Client: The target is a DUF4160 domain-containing protein from Dyadobacter: MPKILEYFGIVFYFYSNDHLPIHVHVSYNEFETVFEIFFEEGKLKEVRLRDVPGIEALPAVQFKEARKVIEAYAEVIVNRWTDFFVLKKKVSIIKITKRL

The starting antibody Fv, numbered sequentially along each chain, is: VH: EVQLVQSGAEVKKPGESLKISCKGSGYKNNYLNLGWVRQMPGKGLEWMGMIDTYNSDIRYSPSFQGQVTISADKSITTAYLQWSSLKASDTAMYYCARRFRVMSVYLYAPWGQGTLVTVSS VL: DIVMTQTPLSSPVTLGQPASISCRSSQSLLNSDGINLLSWLQQRPGQPPRLLIYKGSNRKSGVPDRFSGSGAGTDFTLKISRVEAEDVGVYYCMQSLQEPHTFGGGTKVEIK

This is the structural model for those sequences.
């Protein structure tokens, strides 16, 4: 379960048993939300909420911030997904220290 | 906000059957993931088993396998703990607790208020 | 089954003073991702258990910061930095690494 981004206590990571479409798990404290990321012709098309039973969803503030980060870092997320699942490389966490 | 409300206290005789309930509210859907925990009078906590209605998964502690039945009715977001023949040693407080996942870890919160079951002749 | 051993059994404390509770497991509670599957629960008199700490050291939202968890592997500690009257109750550690999930025997915190 590699962590890929961190933004003011919000952690972005992949599960070890991941499938398409590309999705990123986002946690803050005990809360978790899963976003699906869709690209069309190399450009971000959509960030969609995945309905996952058995989690407590991110509070409204962290949900909004998480969506901003995903939209801003979508290409980074895809590249790290490819590195980890396709190229079998280790990935390191990127700490985002400035507000978006 | 998820809340768990359990059925009321029960006073029973040995050999009687019993089915107690745990009703969830505040869910976006009717899927349940719950654990059942026993607390004998003046004693600690014992995990009895769990039910996950999304995966159709029911698992028991070996100590309770064959002793109780865990079930659910998704249509009313309710789980059950059931005995076919109660024993005096079944006298205890019974809790349900919601199991939820974060970062590959299952946590137990919230807990129901408990159902006191008293079995005496 | 993983055996969980708590000490002390009873911890009488003066109001405003610290309390420390130890929990030891019969085997390591680290999972394959390096996460300690150890939780701390509080049970106030007449109430159901309440989750305080998960993953050994993470406070659940809404839990006061005077509660802290530490440790790893087989040895874990719950500390209350300044005990308040509302902290009276029984505290349990719980492992969720393997089924059956198991609990420590409990530690009663009380005001002396």
């Amino acid at each position: 379960m590699p962590k890929i981004l961190e933004y003011f206590g919000i952690v972005f990571y992949f599960y070890s048993n991941d499938h398409l479409p590309i999705h990123v798990h986002v946690s803050y404290n005990e809360f978790e939300t899963v976003f699906e990321i869709f690209f069309e012709e190399g450009k971000l098309k959509e960030v969609r909420l995945r309905d996952v039973p058995g989690i407590e969803a991110l509070p409204a503030v962290q949900f909004k911030e998480a969506r901003k980060v995903i939209e801003a870092y979508a290409e980074v997320i895809v590249n790290r997904w490819t590195d980890f699942f396709v190229l079998k490389k280790k990935v390191s966490i990127i700490k985002i220290t400035k507000r978006l | 906000e998820v809340q768990l409300v359990q059925s009321g206290a029960e006073v029973k005789k040995p050999g009687e059957s019993l089915k107690i309930s745990c009703k969830g509210s505040g869910y976006k859907n009717n899927y349940l993931n719950l654990g059942w925990v026993r607390q004998m009078p003046g004693k600690g906590l014992e995990w009895m088993g769990m039910i996950d209605t999304y995966n159709s998964d029911i698992r028991y502690s070996p100590s309770f396998q064959g002793q109780v039945t865990i079930s659910a009715d998704k249509s009313i977001t309710t789980a059950y703990l059931q005995w076919s023949s109660l024993k005096a040693s079944d006298t205890a407080m019974y809790y349900c607790a919601r199991r939820f996942r974060v970062m590959s870890v299952y946590l137990y919160a919230p807990w129901g208020q408990g159902t006191l079951v008293t079995v005496s002749s | 089954d993983i055996v969980m051993t708590q000490t002390p059994l009873s911890s009488p404390v003066t109001l405003g003073q610290p309390a420390s509770i130890s929990c030891r497991s019969s085997q390591s509670l680290l999972n394959s991702d390096g996460i300690n599957l150890l939780s701390w629960l509080q049970q106030r008199p007449g109430q159901p258990p309440r989750l305080l700490i998960y993953k050994g050291s993470n406070r659940k939202s809404g839990v006061p910061d005077r509660f802290s968890g530490s440790g790893a592997g087989t040895d874990f500690t719950l500390k209350i930095s300044r005990v308040e009257a509302e902290d009276v109750g029984v505290y349990y550690c719980m492992q969720s690494l393997q089924e059956p999930h198991t609990f420590g025997g409990g530690t009663k915190v009380e005001i002396k």

Consultant: All structures and outcomes here are a model's predictions, unconfirmed by measurement.

Client: What do heavy p.Tyr54Ile and p.Phe100Leu do?

Consultant: The mutant ranks lower than the start. Heavy Tyr54 in CDR-H2 originally rests against target Pro53, and heavy Phe100 in CDR-H3 against target Glu30 and Glu56. Flat rings may cover these surfaces better than branched chains, but the mutant's placement is uncertain.

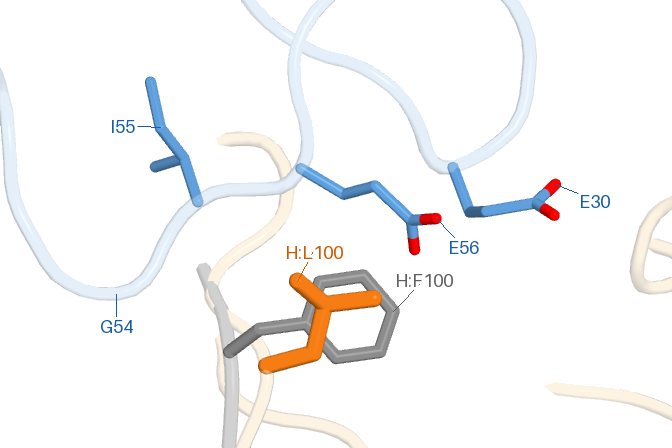
Heavy p.Phe100Leu, old side chain gray and new orange, with target Glu30 and Glu56 in blue. Throughout, dashed lines are the polar contacts of just the one model drawn; the text follows the consensus of the predictions, so the two can differ.

Client: And heavy p.Phe100Tyr with p.Ser104Gly, both in CDR-H3?

Consultant: They rank about level with the start, which remains the working design. Tyrosine keeps the ring's contacts and adds target Ile55. However, glycine loses serine's backbone hydrogen bond and most packing with target Tyr15, and heavy Arg101 loses its salt bridge to target Glu32. These effects may cancel.

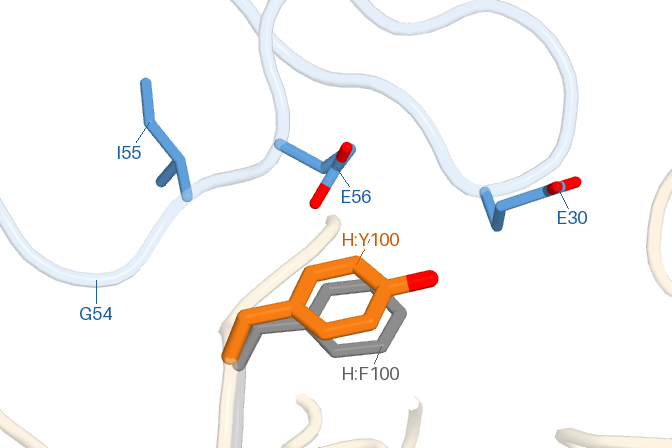
Heavy p.Phe100Tyr with target Glu30, Ile55 and Glu56.

Client: What about heavy p.Tyr54His and p.Leu107Arg?

Consultant: This pair is expected to hurt. It shrinks the ring against target Pro53 and adds charge where CDR-H3 leucine only grazes target Glu30. Without a reliable pose, no new salt bridge can be assumed.

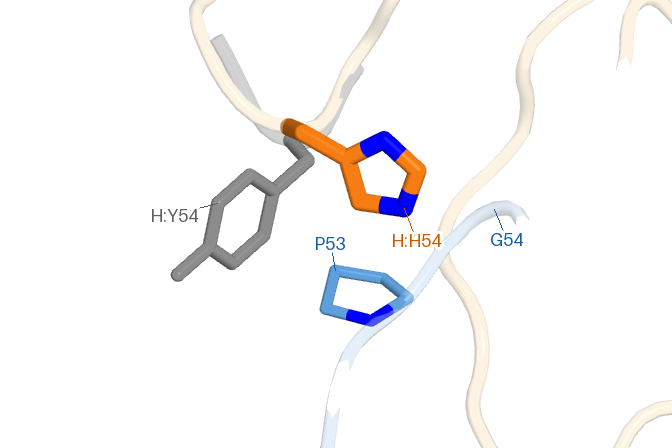
Heavy p.Tyr54His, overlaid on the earlier pose, with target Pro53 and Gly54.

Client: Heavy p.Leu107Tyr with light p.Ser61Asn?

Consultant: That mutant scores below the working design. Light Ser61 in CDR-L2 hydrogen-bonds to target Glu30 through both backbone and side chain. Asparagine might disturb this, or tyrosine might crowd the same glutamate; the new contacts are unresolved.

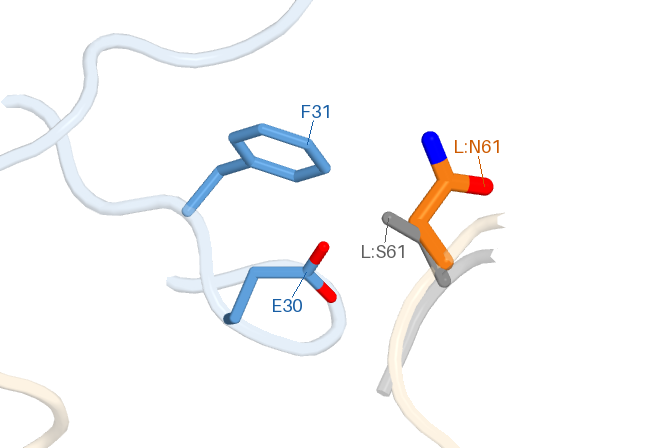
Light p.Ser61Asn with target Glu30 and Phe31.

Client: Heavy p.Arg101Asn alone?

Consultant: It is predicted to bind more weakly. This CDR-H3 arginine forms a salt bridge with target Glu32, hydrogen-bonds to Tyr15, lies against Ile55 and pairs backbones with Gly54. Short, neutral asparagine probably cannot do all that, though its pose is unclear.

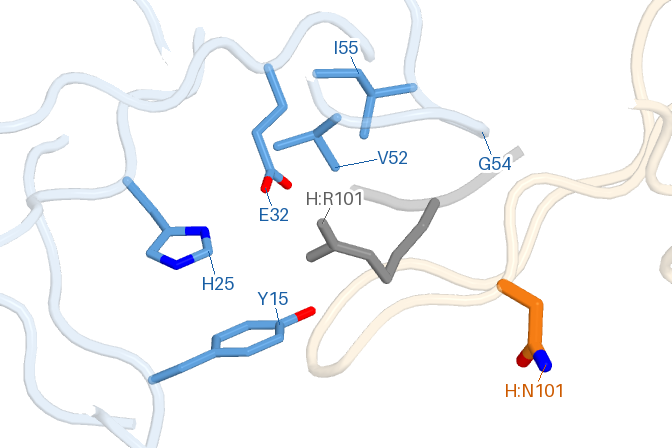
Heavy p.Arg101Asn, overlaid on the earlier pose, with target Tyr15, Glu32, Gly54 and Ile55.

Client: How about heavy p.Tyr31Gln with p.Ser104Gly?

Consultant: The mutant ranks higher and becomes the working design. Glutamine in CDR-H1 only brushes target Pro53, where tyrosine packs, and glycine again largely releases target Tyr15. Heavy Arg101 leaves target Ile55, and light Asp33 loses its hydrogen bond to target Met1. A new salt bridge between heavy Lys28 and target Asp51 may compensate, but neither replacement earns separate credit.

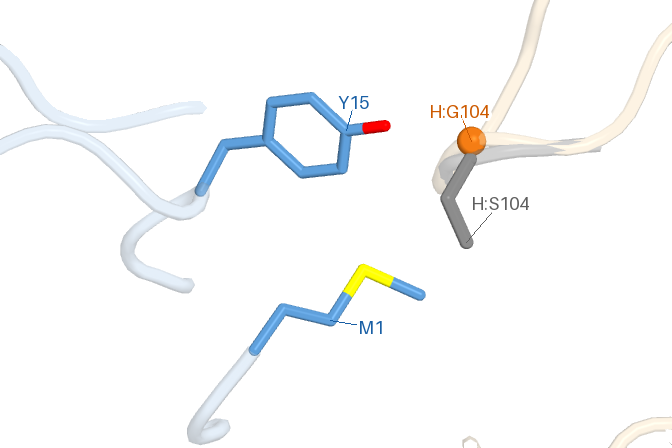
Heavy p.Ser104Gly with target Met1 and Tyr15.

Client: What if heavy p.Gln31Tyr accompanies light p.His101Asn?

Consultant: The ranking hardly moves, so neither is kept. Packing on target Pro53 and the bond to target Met1 return, while the bridge to target Asp51 disappears, possibly an even trade. Light position 101, in CDR-L3, makes no lasting target contact either way.

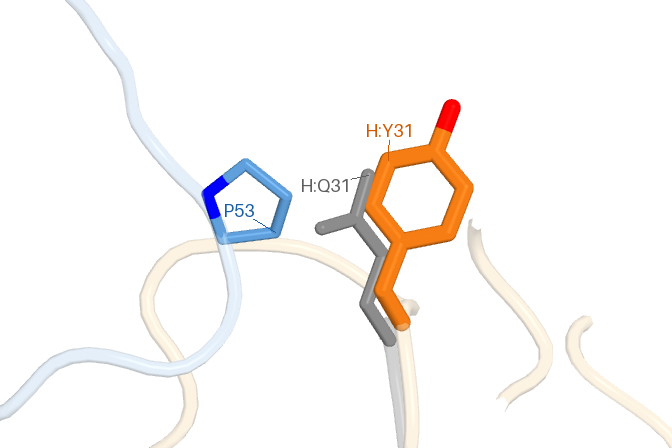
Heavy p.Gln31Tyr with target Pro53.

Client: Heavy p.Ala109Ser?

Consultant: It scores about the same and is not adopted. Neither residue engages the target from this CDR-H3 position, so the added hydroxyl has no steady partner there.

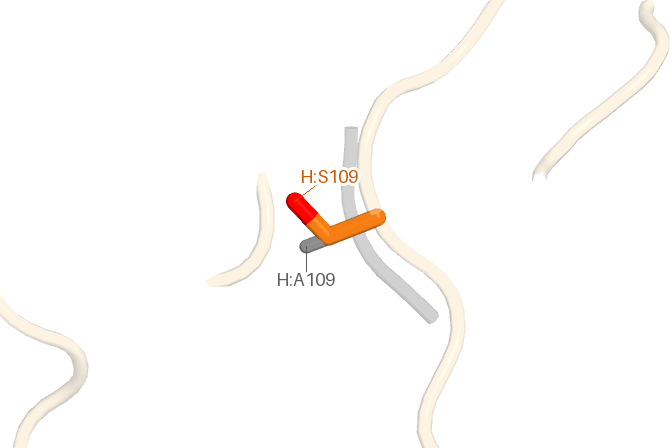
Heavy p.Ala109Ser, with no target residue close enough to draw.

Client: Heavy p.Tyr106Val plus light p.His101Tyr?

Consultant: This mutant is expected to be a stronger binder, and both replacements carry forward. Neither CDR3 position steadily touches the target, before or after. Light Tyr54 gains packing against target Asn29, so the loops may settle differently, but the contacts give no direct explanation.

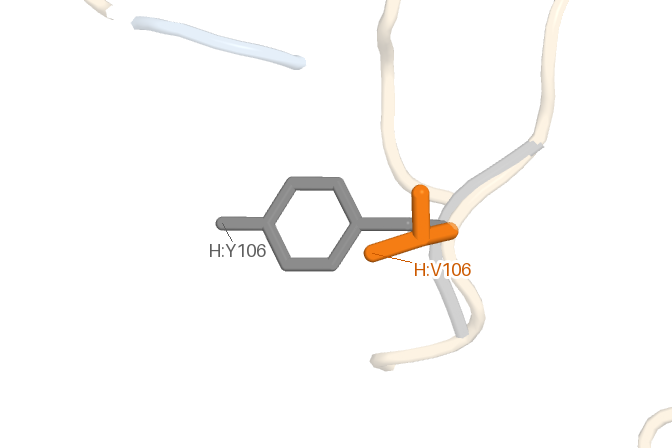
Heavy p.Tyr106Val, with no target residue within drawing range.

Client: What does light p.Tyr54His, in the framework, do?

Consultant: It is predicted to bind far more tightly and joins the working design. Tyrosine hydrogen-bonds to the backbone of target Asn29 and Glu30. Histidine still packs against both but bonds to the Asn29 side chain. Light Lys55 and Arg59 also gain hydrogen bonds to that residue, although light Lys60 loses its packing on target Glu30. The smaller polar ring plausibly lets CDR-L2 close around this target loop.

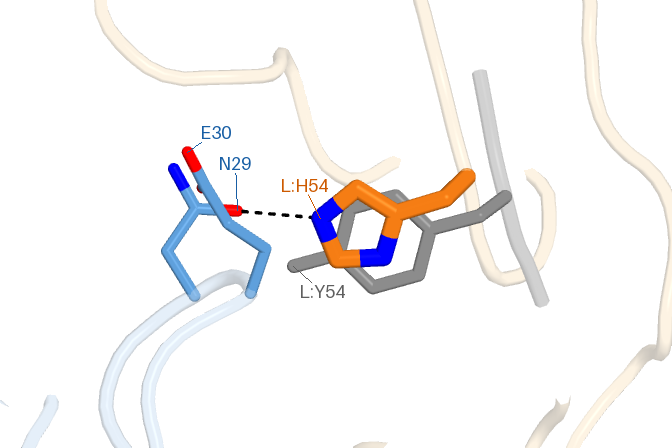
Light p.Tyr54His with target Asn29 and Glu30.

Client: And light p.Lys55Tyr with p.Lys60Tyr?

Consultant: They score far below the working design. In CDR-L2, light Lys55 bonds to the backbone of target Asn29, and light Lys60 pairs with the charge of target Glu30. Bulky, neutral rings forfeit that salt bridge and may fit poorly, though no dependable pose emerges.

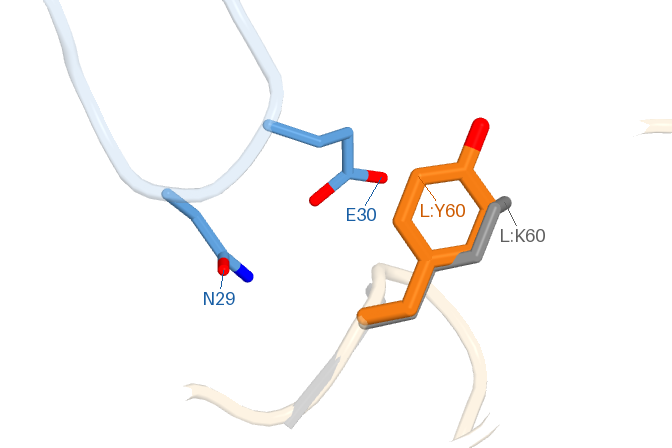
Light p.Lys60Tyr, overlaid on the earlier pose, with target Asn29 and Glu30.

Client: Heavy p.Tyr54Ser with light p.Tyr101Asp?

Consultant: This is expected to be a much weaker binder. Serine loses tyrosine's contact with target Pro53, and the bond from light Asp33 to target Met1, present again in the working design, disappears. Light position 101 still lacks steady target contact, but a charge there could unsettle the loops.

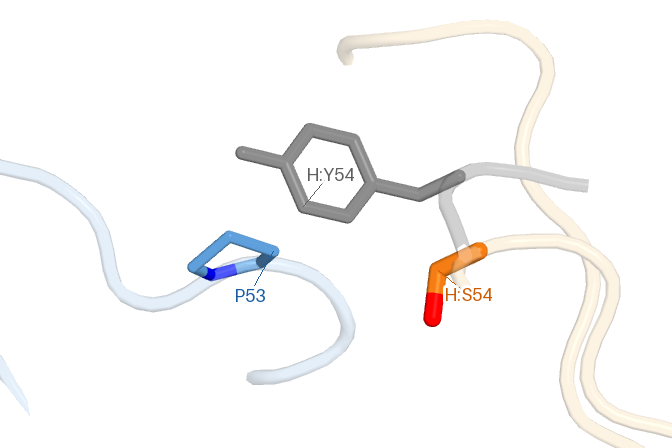
Heavy p.Tyr54Ser with target Pro53.

Client: Light p.Glu99Leu?

Consultant: Predicted binding is essentially unchanged, so glutamate stays. Neither the charged nor the hydrophobic side chain holds a target contact from this CDR-L3 site.

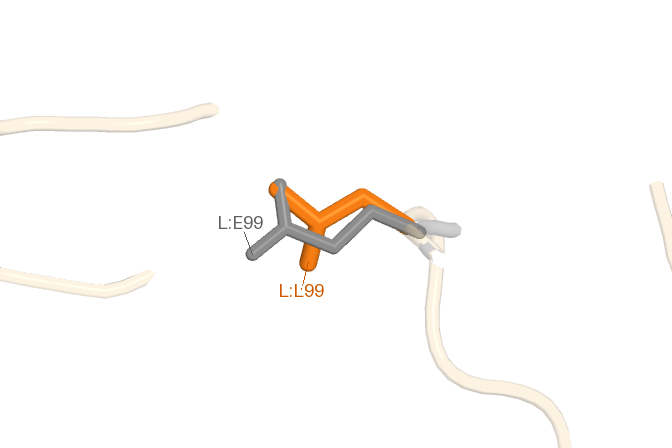
Light p.Glu99Leu, with no target residue near enough to show.

Client: Light p.Leu97Phe?

Consultant: It ranks alongside the working design and is left out. Like leucine, the larger ring finds no stable target partner from CDR-L3.

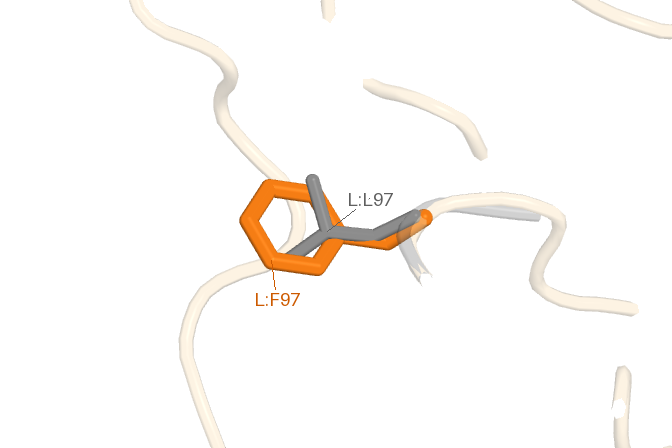
Light p.Leu97Phe, with no target residue in drawing range.

Client: What about heavy p.Tyr54Asp with light p.His54Tyr?

Consultant: The mutant ranks far lower. Aspartate still touches target Pro53. The light-chain tyrosine resumes bonding to the backbone of target Asn29 and Glu30, light Lys55 and Arg59 lose their bonds to Asn29, and light Ser61 leaves target Phe31. Undoing the histidine's gain could explain much of the drop, leaving aspartate's share unknown.

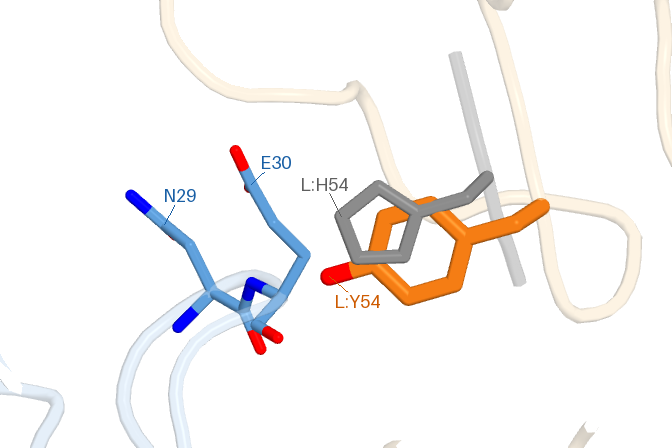
Light p.His54Tyr with target Asn29 and Glu30.

Client: Which design comes out best overall?

Consultant: The one carrying heavy p.Tyr31Gln, p.Ser104Gly and p.Tyr106Val with light p.Tyr54His and p.His101Tyr. It ranks far above the start, with a confidently predicted interface: VH: EVQLVQSGAEVKKPGESLKISCKGSGYKNNQLNLGWVRQMPGKGLEWMGMIDTYNSDIRYSPSFQGQVTISADKSITTAYLQWSSLKASDTAMYYCARRFRVMGVVLYAPWGQGTLVTVSS VL: DIVMTQTPLSSPVTLGQPASISCRSSQSLLNSDGINLLSWLQQRPGQPPRLLIHKGSNRKSGVPDRFSGSGAGTDFTLKISRVEAEDVGVYYCMQSLQEPYTFGGGTKVEIK

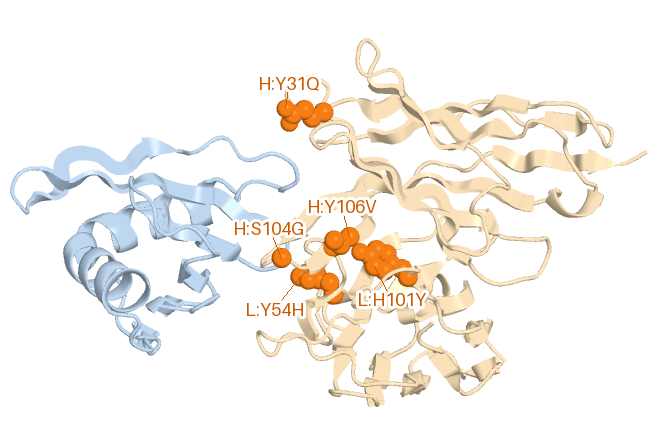
The final complex, target pale blue and binder pale orange, with changed side chains as orange spheres.

Client: So what does this target want from a binder?

Consultant: The predictions favor a polar network around target Asn29 and Glu30. Light His54, the only gain traced to a single replacement, is supported by hydrogen bonds from light Lys55, Arg59 and Ser61 and the charge of light Lys60. They also favor positive partners for the other acids: heavy Lys28 for target Asp51 and heavy Arg98 for target Glu56.

Modelled packing comes from aromatic heavy Tyr54 on target Pro53, heavy Phe100 and Val102 around target Glu30, and flexible, hydrophobic heavy Met103 against target Met1, Tyr13 and Ser27. Heavy Arg101 is preferred over asparagine, although only its backbone bond to target Gly54 persists.

The predictions argue against restoring light Tyr54 or swapping both contacting CDR-L2 lysines for tyrosine. Replacing heavy Tyr54 also looks risky, though that evidence comes entirely from paired replacements.